Substitutions in a minibinder against a Nisaea flavodoxin domain-containing protein

The target was a flavodoxin domain-containing protein from Nisaea.

Target sequence: MTVKILVATQGGTADLCAQEMVDVLEERGFEAEAMLMGDFGPEVFDEGGQFIICTATYGYGEIPDNGTEFYEALVSDKPDLSRVSFAVFGLGDTTYEDTFNFAGQKFDAILSECGAERMVERHIHDANSGALAEDEAIEWIGGWIAATESRAAA

Starting binder sequence: SRKRRPSISRYYQLEAATYKTYKAMMAESSKKLKARLKKKHEKMVGILKKIKEALDNNTPAYD

Predicted complex (target, then binder):
Amino acid sequence: MTVKILVATQGGTADLCAQEMVDVLEERGFEAEAMLMGDFGPEVFDEGGQFIICTATYGYGEIPDNGTEFYEALVSDKPDLSRVSFAVFGLGDTTYEDTFNFAGQKFDAILSECGAERMVERHIHDANSGALAEDEAIEWIGGWIAATESRAAA
Amino acid sequence: SRKRRPSISRYYQLEAATYKTYKAMMAESSKKLKARLKKKHEKMVGILKKIKEALDNNTPAYD
Repeated sequence: MTVKILVATQGGTADLCAQEMVDVLEERGFEAEAMLMGDFGPEVFDEGGQFIICTATYGYGEIPDNGTEFYEALVSDKPDLSRVSFAVFGLGDTTYEDTFNFAGQKFDAILSECGAERMVERHIHDANSGALAEDEAIEWIGGWIAATESRAAA
Repeated sequence: SRKRRPSISRYYQLEAATYKTYKAMMAESSKKLKARLKKKHEKMVGILKKIKEALDNNTPAYD
């Protein structure tokens, strides 16, 4: 089953992170692909499966333009996502304290509200931290893999 | 706008990482791995350009 990384990005960093995660997943024997939000709607979830949301936070806490319609459709339709597992890799910047990681928080909340199972805790990258988001993505996806393998063995 | 210093710091951090990726690409002998590093480097350069545009235009930081 292909792990689908759904990407919302304005500046390109979330896309870079997603590609690094695809590379790690493929090295570990998973089938994985990154998909830009804006190319699909909530029907992407119809067959269930494993998803990763990789999203920037734009401006004053907005979801990037390419993810806005997708998010709004989830809020409007509230589909039954009980056959979906997810985890969120979110970008933010503590310089914007009121809206830090707001896009990642929004996706995490709506997916959980729709019944999807969270596989690992949301990652929160802070652009102000001195760390590179793509390095954190490589490390974080390792934790996701471990959690996924642990559940399969049970 | 009013707190642009973290965006400048991010620019320099990514610039250093971009140069490191370039050096790794130039040293890599595997055709497949070199192509992967080239693609990564190109994405990083694109991100640097967008951060610089945001800094020059005094707009909110991206990503």

All structures and outcomes here were computed rather than measured, and real binding may differ.

For binding to the target, R to E at position 10 of the binder was predicted to be detrimental. The substitution reversed a charge in the first helix, but neither version could be placed reliably on the target, so no contact explained the decline. The starting design remained the incumbent, the best so far.

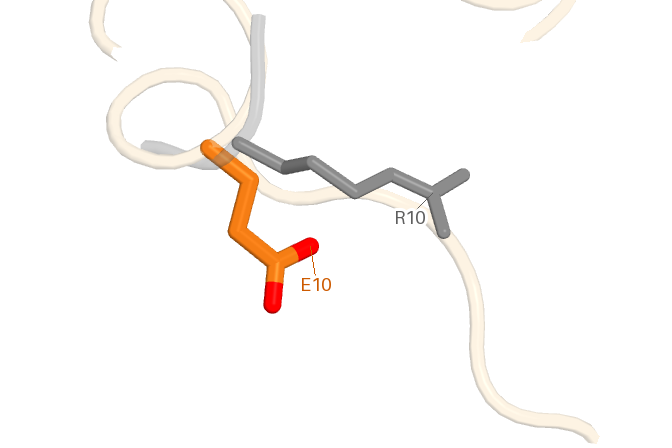
R to E at position 10, with the old binder laid onto the new pose, the old side chain gray and the new one orange; target residues, otherwise blue, were too distant to draw. Throughout, dashed lines are the polar contacts of just the one model drawn; some don't hold up in repeat predictions, and the text doesn't count them.

The computed effect of K to Q at position 3 was roughly neutral. The new glutamine, early in the first helix, found no lasting partner on the target and was not kept.

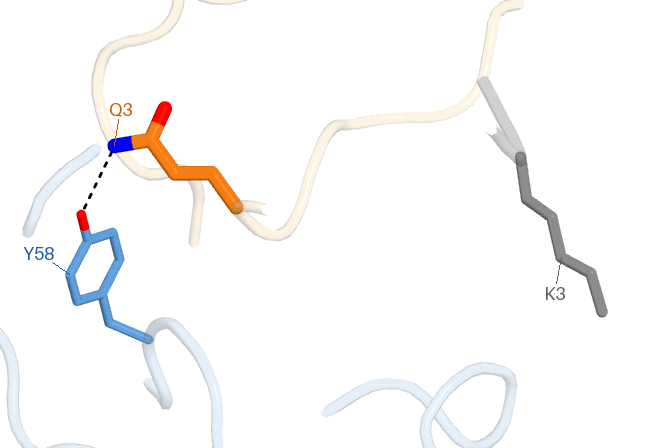
K to Q at position 3, with target Y58.

Changing A to K at position 17 tightened the binder's predicted hold. Where the alanine design had no well-defined placement, the lysine formed a salt bridge from the first helix to target D135. A long, positive side chain probably helped locate the binder by reaching an acidic patch that alanine could not. This design became the incumbent.

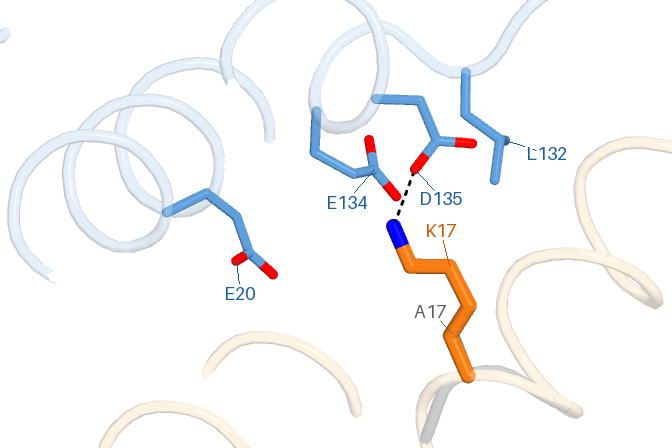
A to K at position 17, with target E20, L132, E134 and D135.

The design with R to W at position 2 was expected to associate about as readily as the incumbent. The arginine had rested against target Y60 and hydrogen-bonded through its backbone to target Y96, whereas tryptophan only grazed Y96. Binder R4 also lost a salt bridge to target D93, so these contacts near the N-terminus seemed dispensable. Arginine stayed.

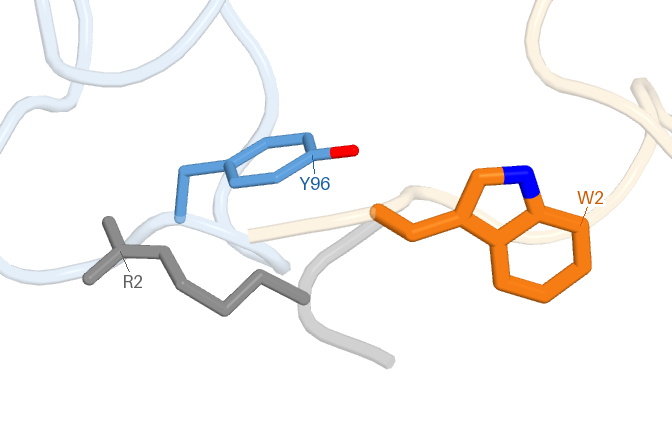
R to W at position 2, with target Y96.

Introducing K to M at position 43 made modelled binding tighter. In the second helix, the lysine had lain against target D15 and Q19, forming a salt bridge with D15. Methionine gave up the bridge but touched both residues and also target L16, while binder K39 gained a hydrogen bond to target Q19. Nonpolar contact with the leucine plausibly outweighed the charge pair. The substitution joined K17 in the incumbent.

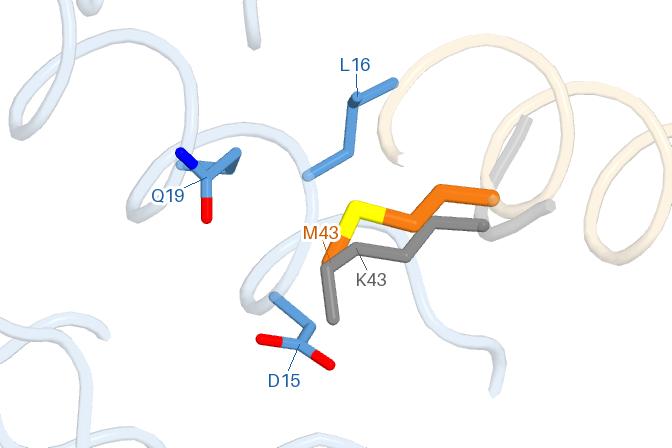
K to M at position 43, with target D15, L16 and Q19.

For predicted binding, R to Y at position 36 was highly detrimental. This second-helix arginine had formed salt bridges with target D23 and E26, and with tyrosine the binder had no reliable placement. A neutral ring presumably could not replace a positive charge shared between two carboxylates. The incumbent stood.

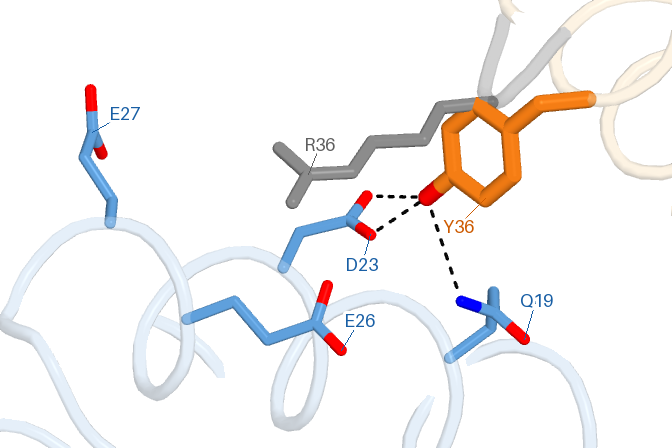
R to Y at position 36, with target Q19, D23, E26 and E27.

The effect of D to E at position 63 on modelled binding was about neutral. At the tip of the binder's tail, aspartate had hydrogen-bonded to target T9 and the backbone from Q10 to T13. The longer glutamate instead used its own backbone to bond with target T9, T13 and A14, and leaned on T13 and L91. One arrangement apparently compensated for the other, and D63 was retained.

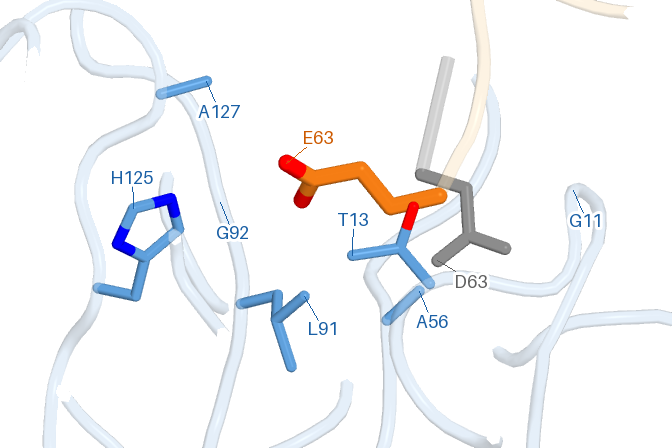
D to E at position 63, with target residues including G11, T13, A56 and L91.

Changing K to S at position 39 together with I to T at position 47 greatly loosened the predicted hold. In the second helix, K39 had hydrogen-bonded to target Q19, and I47 had covered target G12 and L16. With two smaller, polar residues there, the binder lacked a dependable placement. The loss could not be assigned to either substitution, and both were dropped.

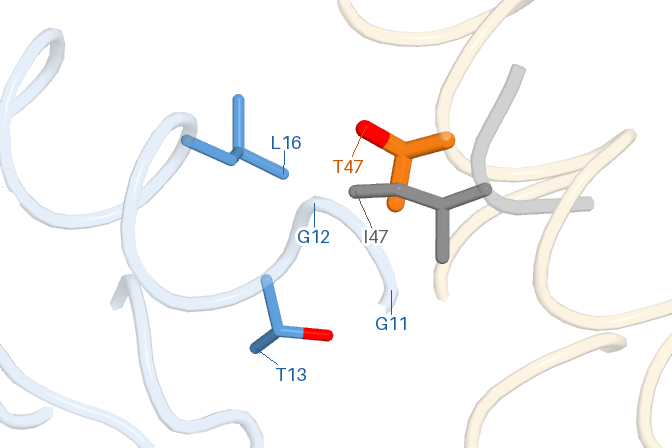
I to T at position 47, with target G11, G12, T13 and L16.

The design with K to A at position 39 was predicted to associate less readily than the incumbent. Alanine made no persistent target contact, and neighboring binder K40 also stopped resting against target Q19. A side chain long enough to reach Q19 appeared useful, and K39 stayed.

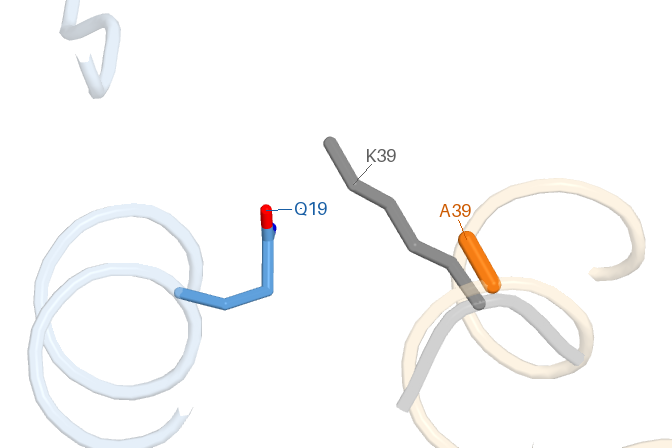
K to A at position 39, with target Q19.

Introducing M to F at position 43 weakened computed binding. Phenylalanine touched the same target residues, D15, L16 and Q19, so the contacts alone did not explain the result. The rigid, bulky ring may have fitted less comfortably than methionine, which was kept.

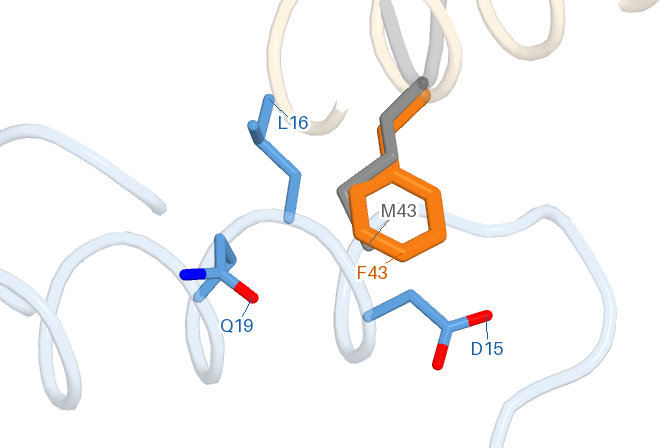
M to F at position 43, with target D15, L16 and Q19.

For binding to the target, K to Q at position 3 combined with K to H at position 40 was predicted to be strongly detrimental. Position 3 had no stable target contact before or after. In the second helix, K40 had formed salt bridges with target E20 and D23, which the mostly uncharged histidine replaced with hydrogen bonds. Lost charge pairing was the likelier cause, though this design did not isolate it. Neither substitution was kept.

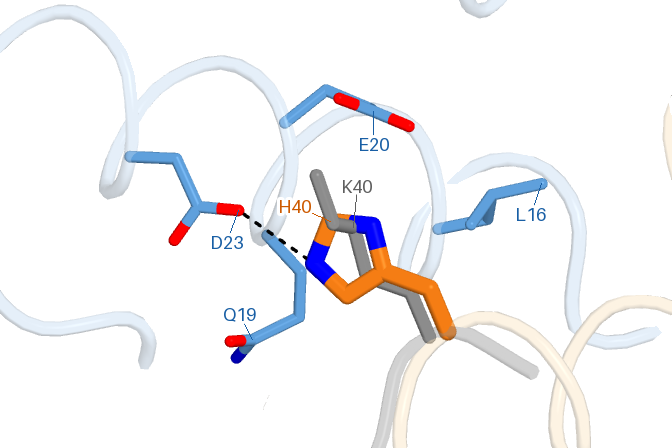
K to H at position 40, with target L16, Q19, E20 and D23.

The expected effect of Q to R at position 13 was essentially neutral. From the first helix, both side chains hydrogen-bonded to the backbone of target G130 and lay against target L132. The added charge found no new partner, and glutamine remained.

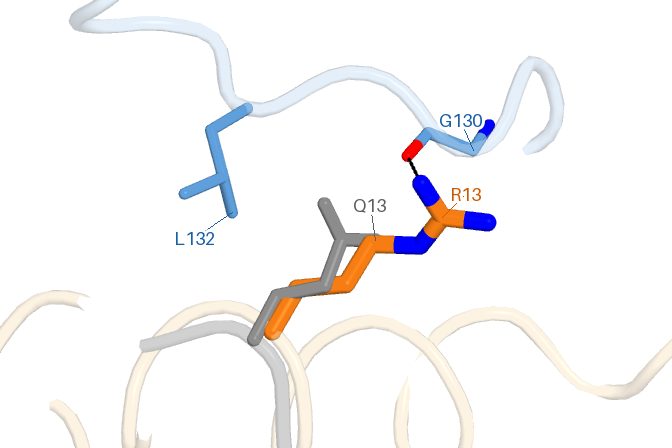
Q to R at position 13, with target G130 and L132.

Changing K to N at position 40 left the modelled hold much looser. Asparagine hydrogen-bonded to target E20 and D23 but lost the lysine's salt bridges and its packing against target Q19 and E20. The binder shifted, and its K50 lost a hydrogen bond to the backbone of target Q10. As with histidine, neutral hydrogen bonds seemed a poor replacement for a long, positive side chain. K40 was retained.

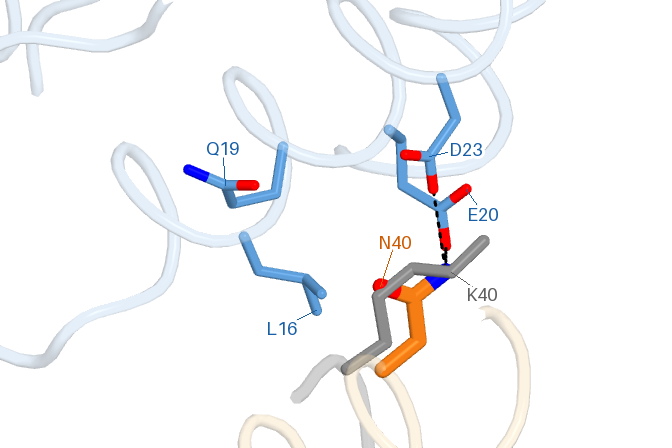
K to N at position 40, with target L16, Q19, E20 and D23.

The design with M to R at position 43 was expected to associate far less readily than the incumbent. Although target D15 offered a possible charge partner, the binder no longer settled into a clear position. Lysine and phenylalanine had also trailed methionine, suggesting that this site beside target L16 disfavored positive charge and bulk. The incumbent was unchanged.

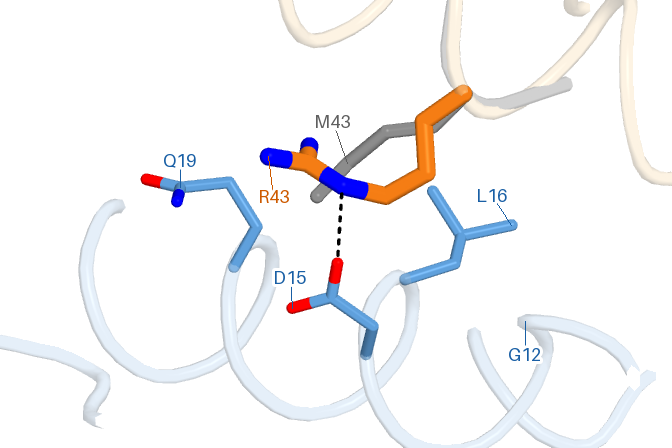
M to R at position 43, with target G12, D15, L16 and Q19.

Introducing P to L at position 6 along with M to T at position 43 made predicted binding much tighter. Proline had touched target A127 and N128; leucine touched only N128, but may have steadied the first helix by restoring a backbone hydrogen-bond donor. The small, uncharged threonine kept contact with target D15 and L16 and hydrogen-bonded to Q19.

Elsewhere, binder R2 gained a hydrogen bond to the backbone of target N128, binder K3 a salt bridge to target D93, and binder K40 contact with target L16. Binder Q13 and K39 lost their hydrogen bonds to the target. Neither substitution could be credited alone, and both entered the incumbent.

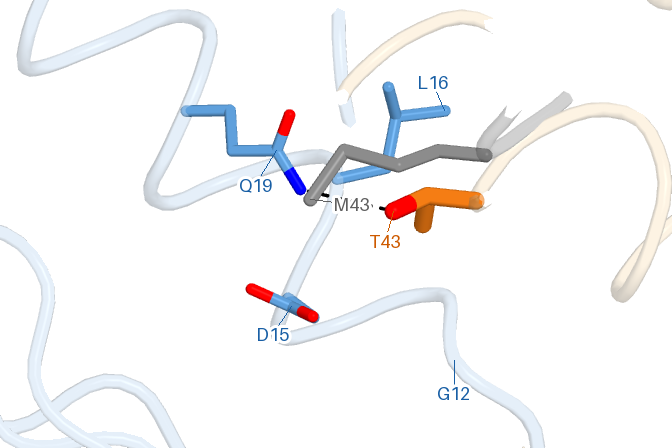
M to T at position 43, with target G12, D15, L16 and Q19.

For computed binding, R to G at position 10 was severely detrimental. Arginine had hydrogen-bonded to target T13 and lain against target L132, while glycine scarcely reached L132. Binder R2 and K50 also lost hydrogen bonds to the target backbone. Glycine may have loosened the helix, but the earlier decline with glutamate suggested that the arginine side chain itself mattered. R10 stayed.

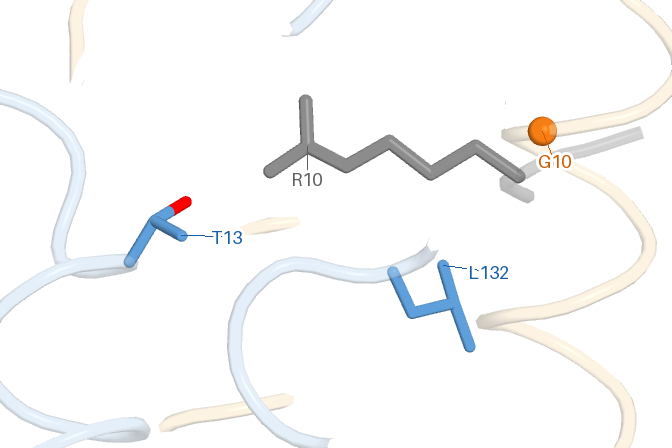
R to G at position 10, with target T13 and L132.

The best design overall differed from the start by P to L at position 6, A to K at position 17 and K to T at position 43. It was predicted to bind far better, with a confidently modelled interface.

Final binder sequence: SRKRRLSISRYYQLEAKTYKTYKAMMAESSKKLKARLKKKHETMVGILKKIKEALDNNTPAYD

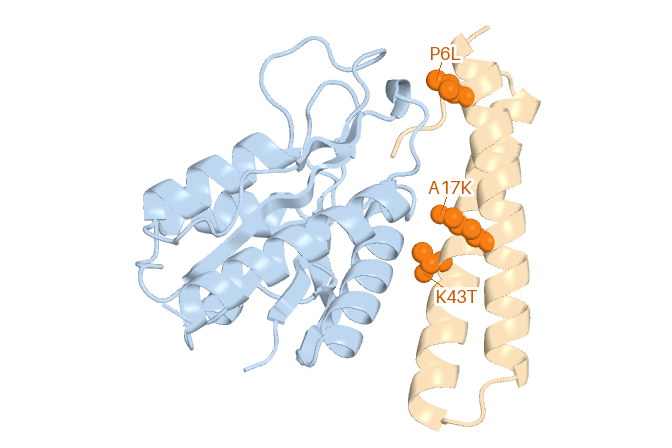
The whole final complex, with the target pale blue, the binder pale orange and the side chains that differ from the start as orange spheres.

The predictions favored long, positive binder side chains facing the target's acidic helices: K17 at E134 and D135, R36 at D23 and E26, and K40 at E20 and D23. Around target L16 they favored an uncharged residue of modest bulk at binder position 43, either methionine or, alongside L6, threonine. Binder M44 and I47 added nonpolar contact there, though neither was varied alone. Binder R10 spanned target T13 and L132, binder K39 reached target Q19, and either acidic residue at binder position 63 suited the target loop around T9.

The substitutions tried singly at binder positions 2, 3 and 13 made little predicted difference, although position 3 was varied only before its salt bridge appeared. The predictions argued against removing the positive charge at positions 10, 36 or 40, trimming position 39 to alanine, or placing a positive or bulky aromatic side chain at position 43.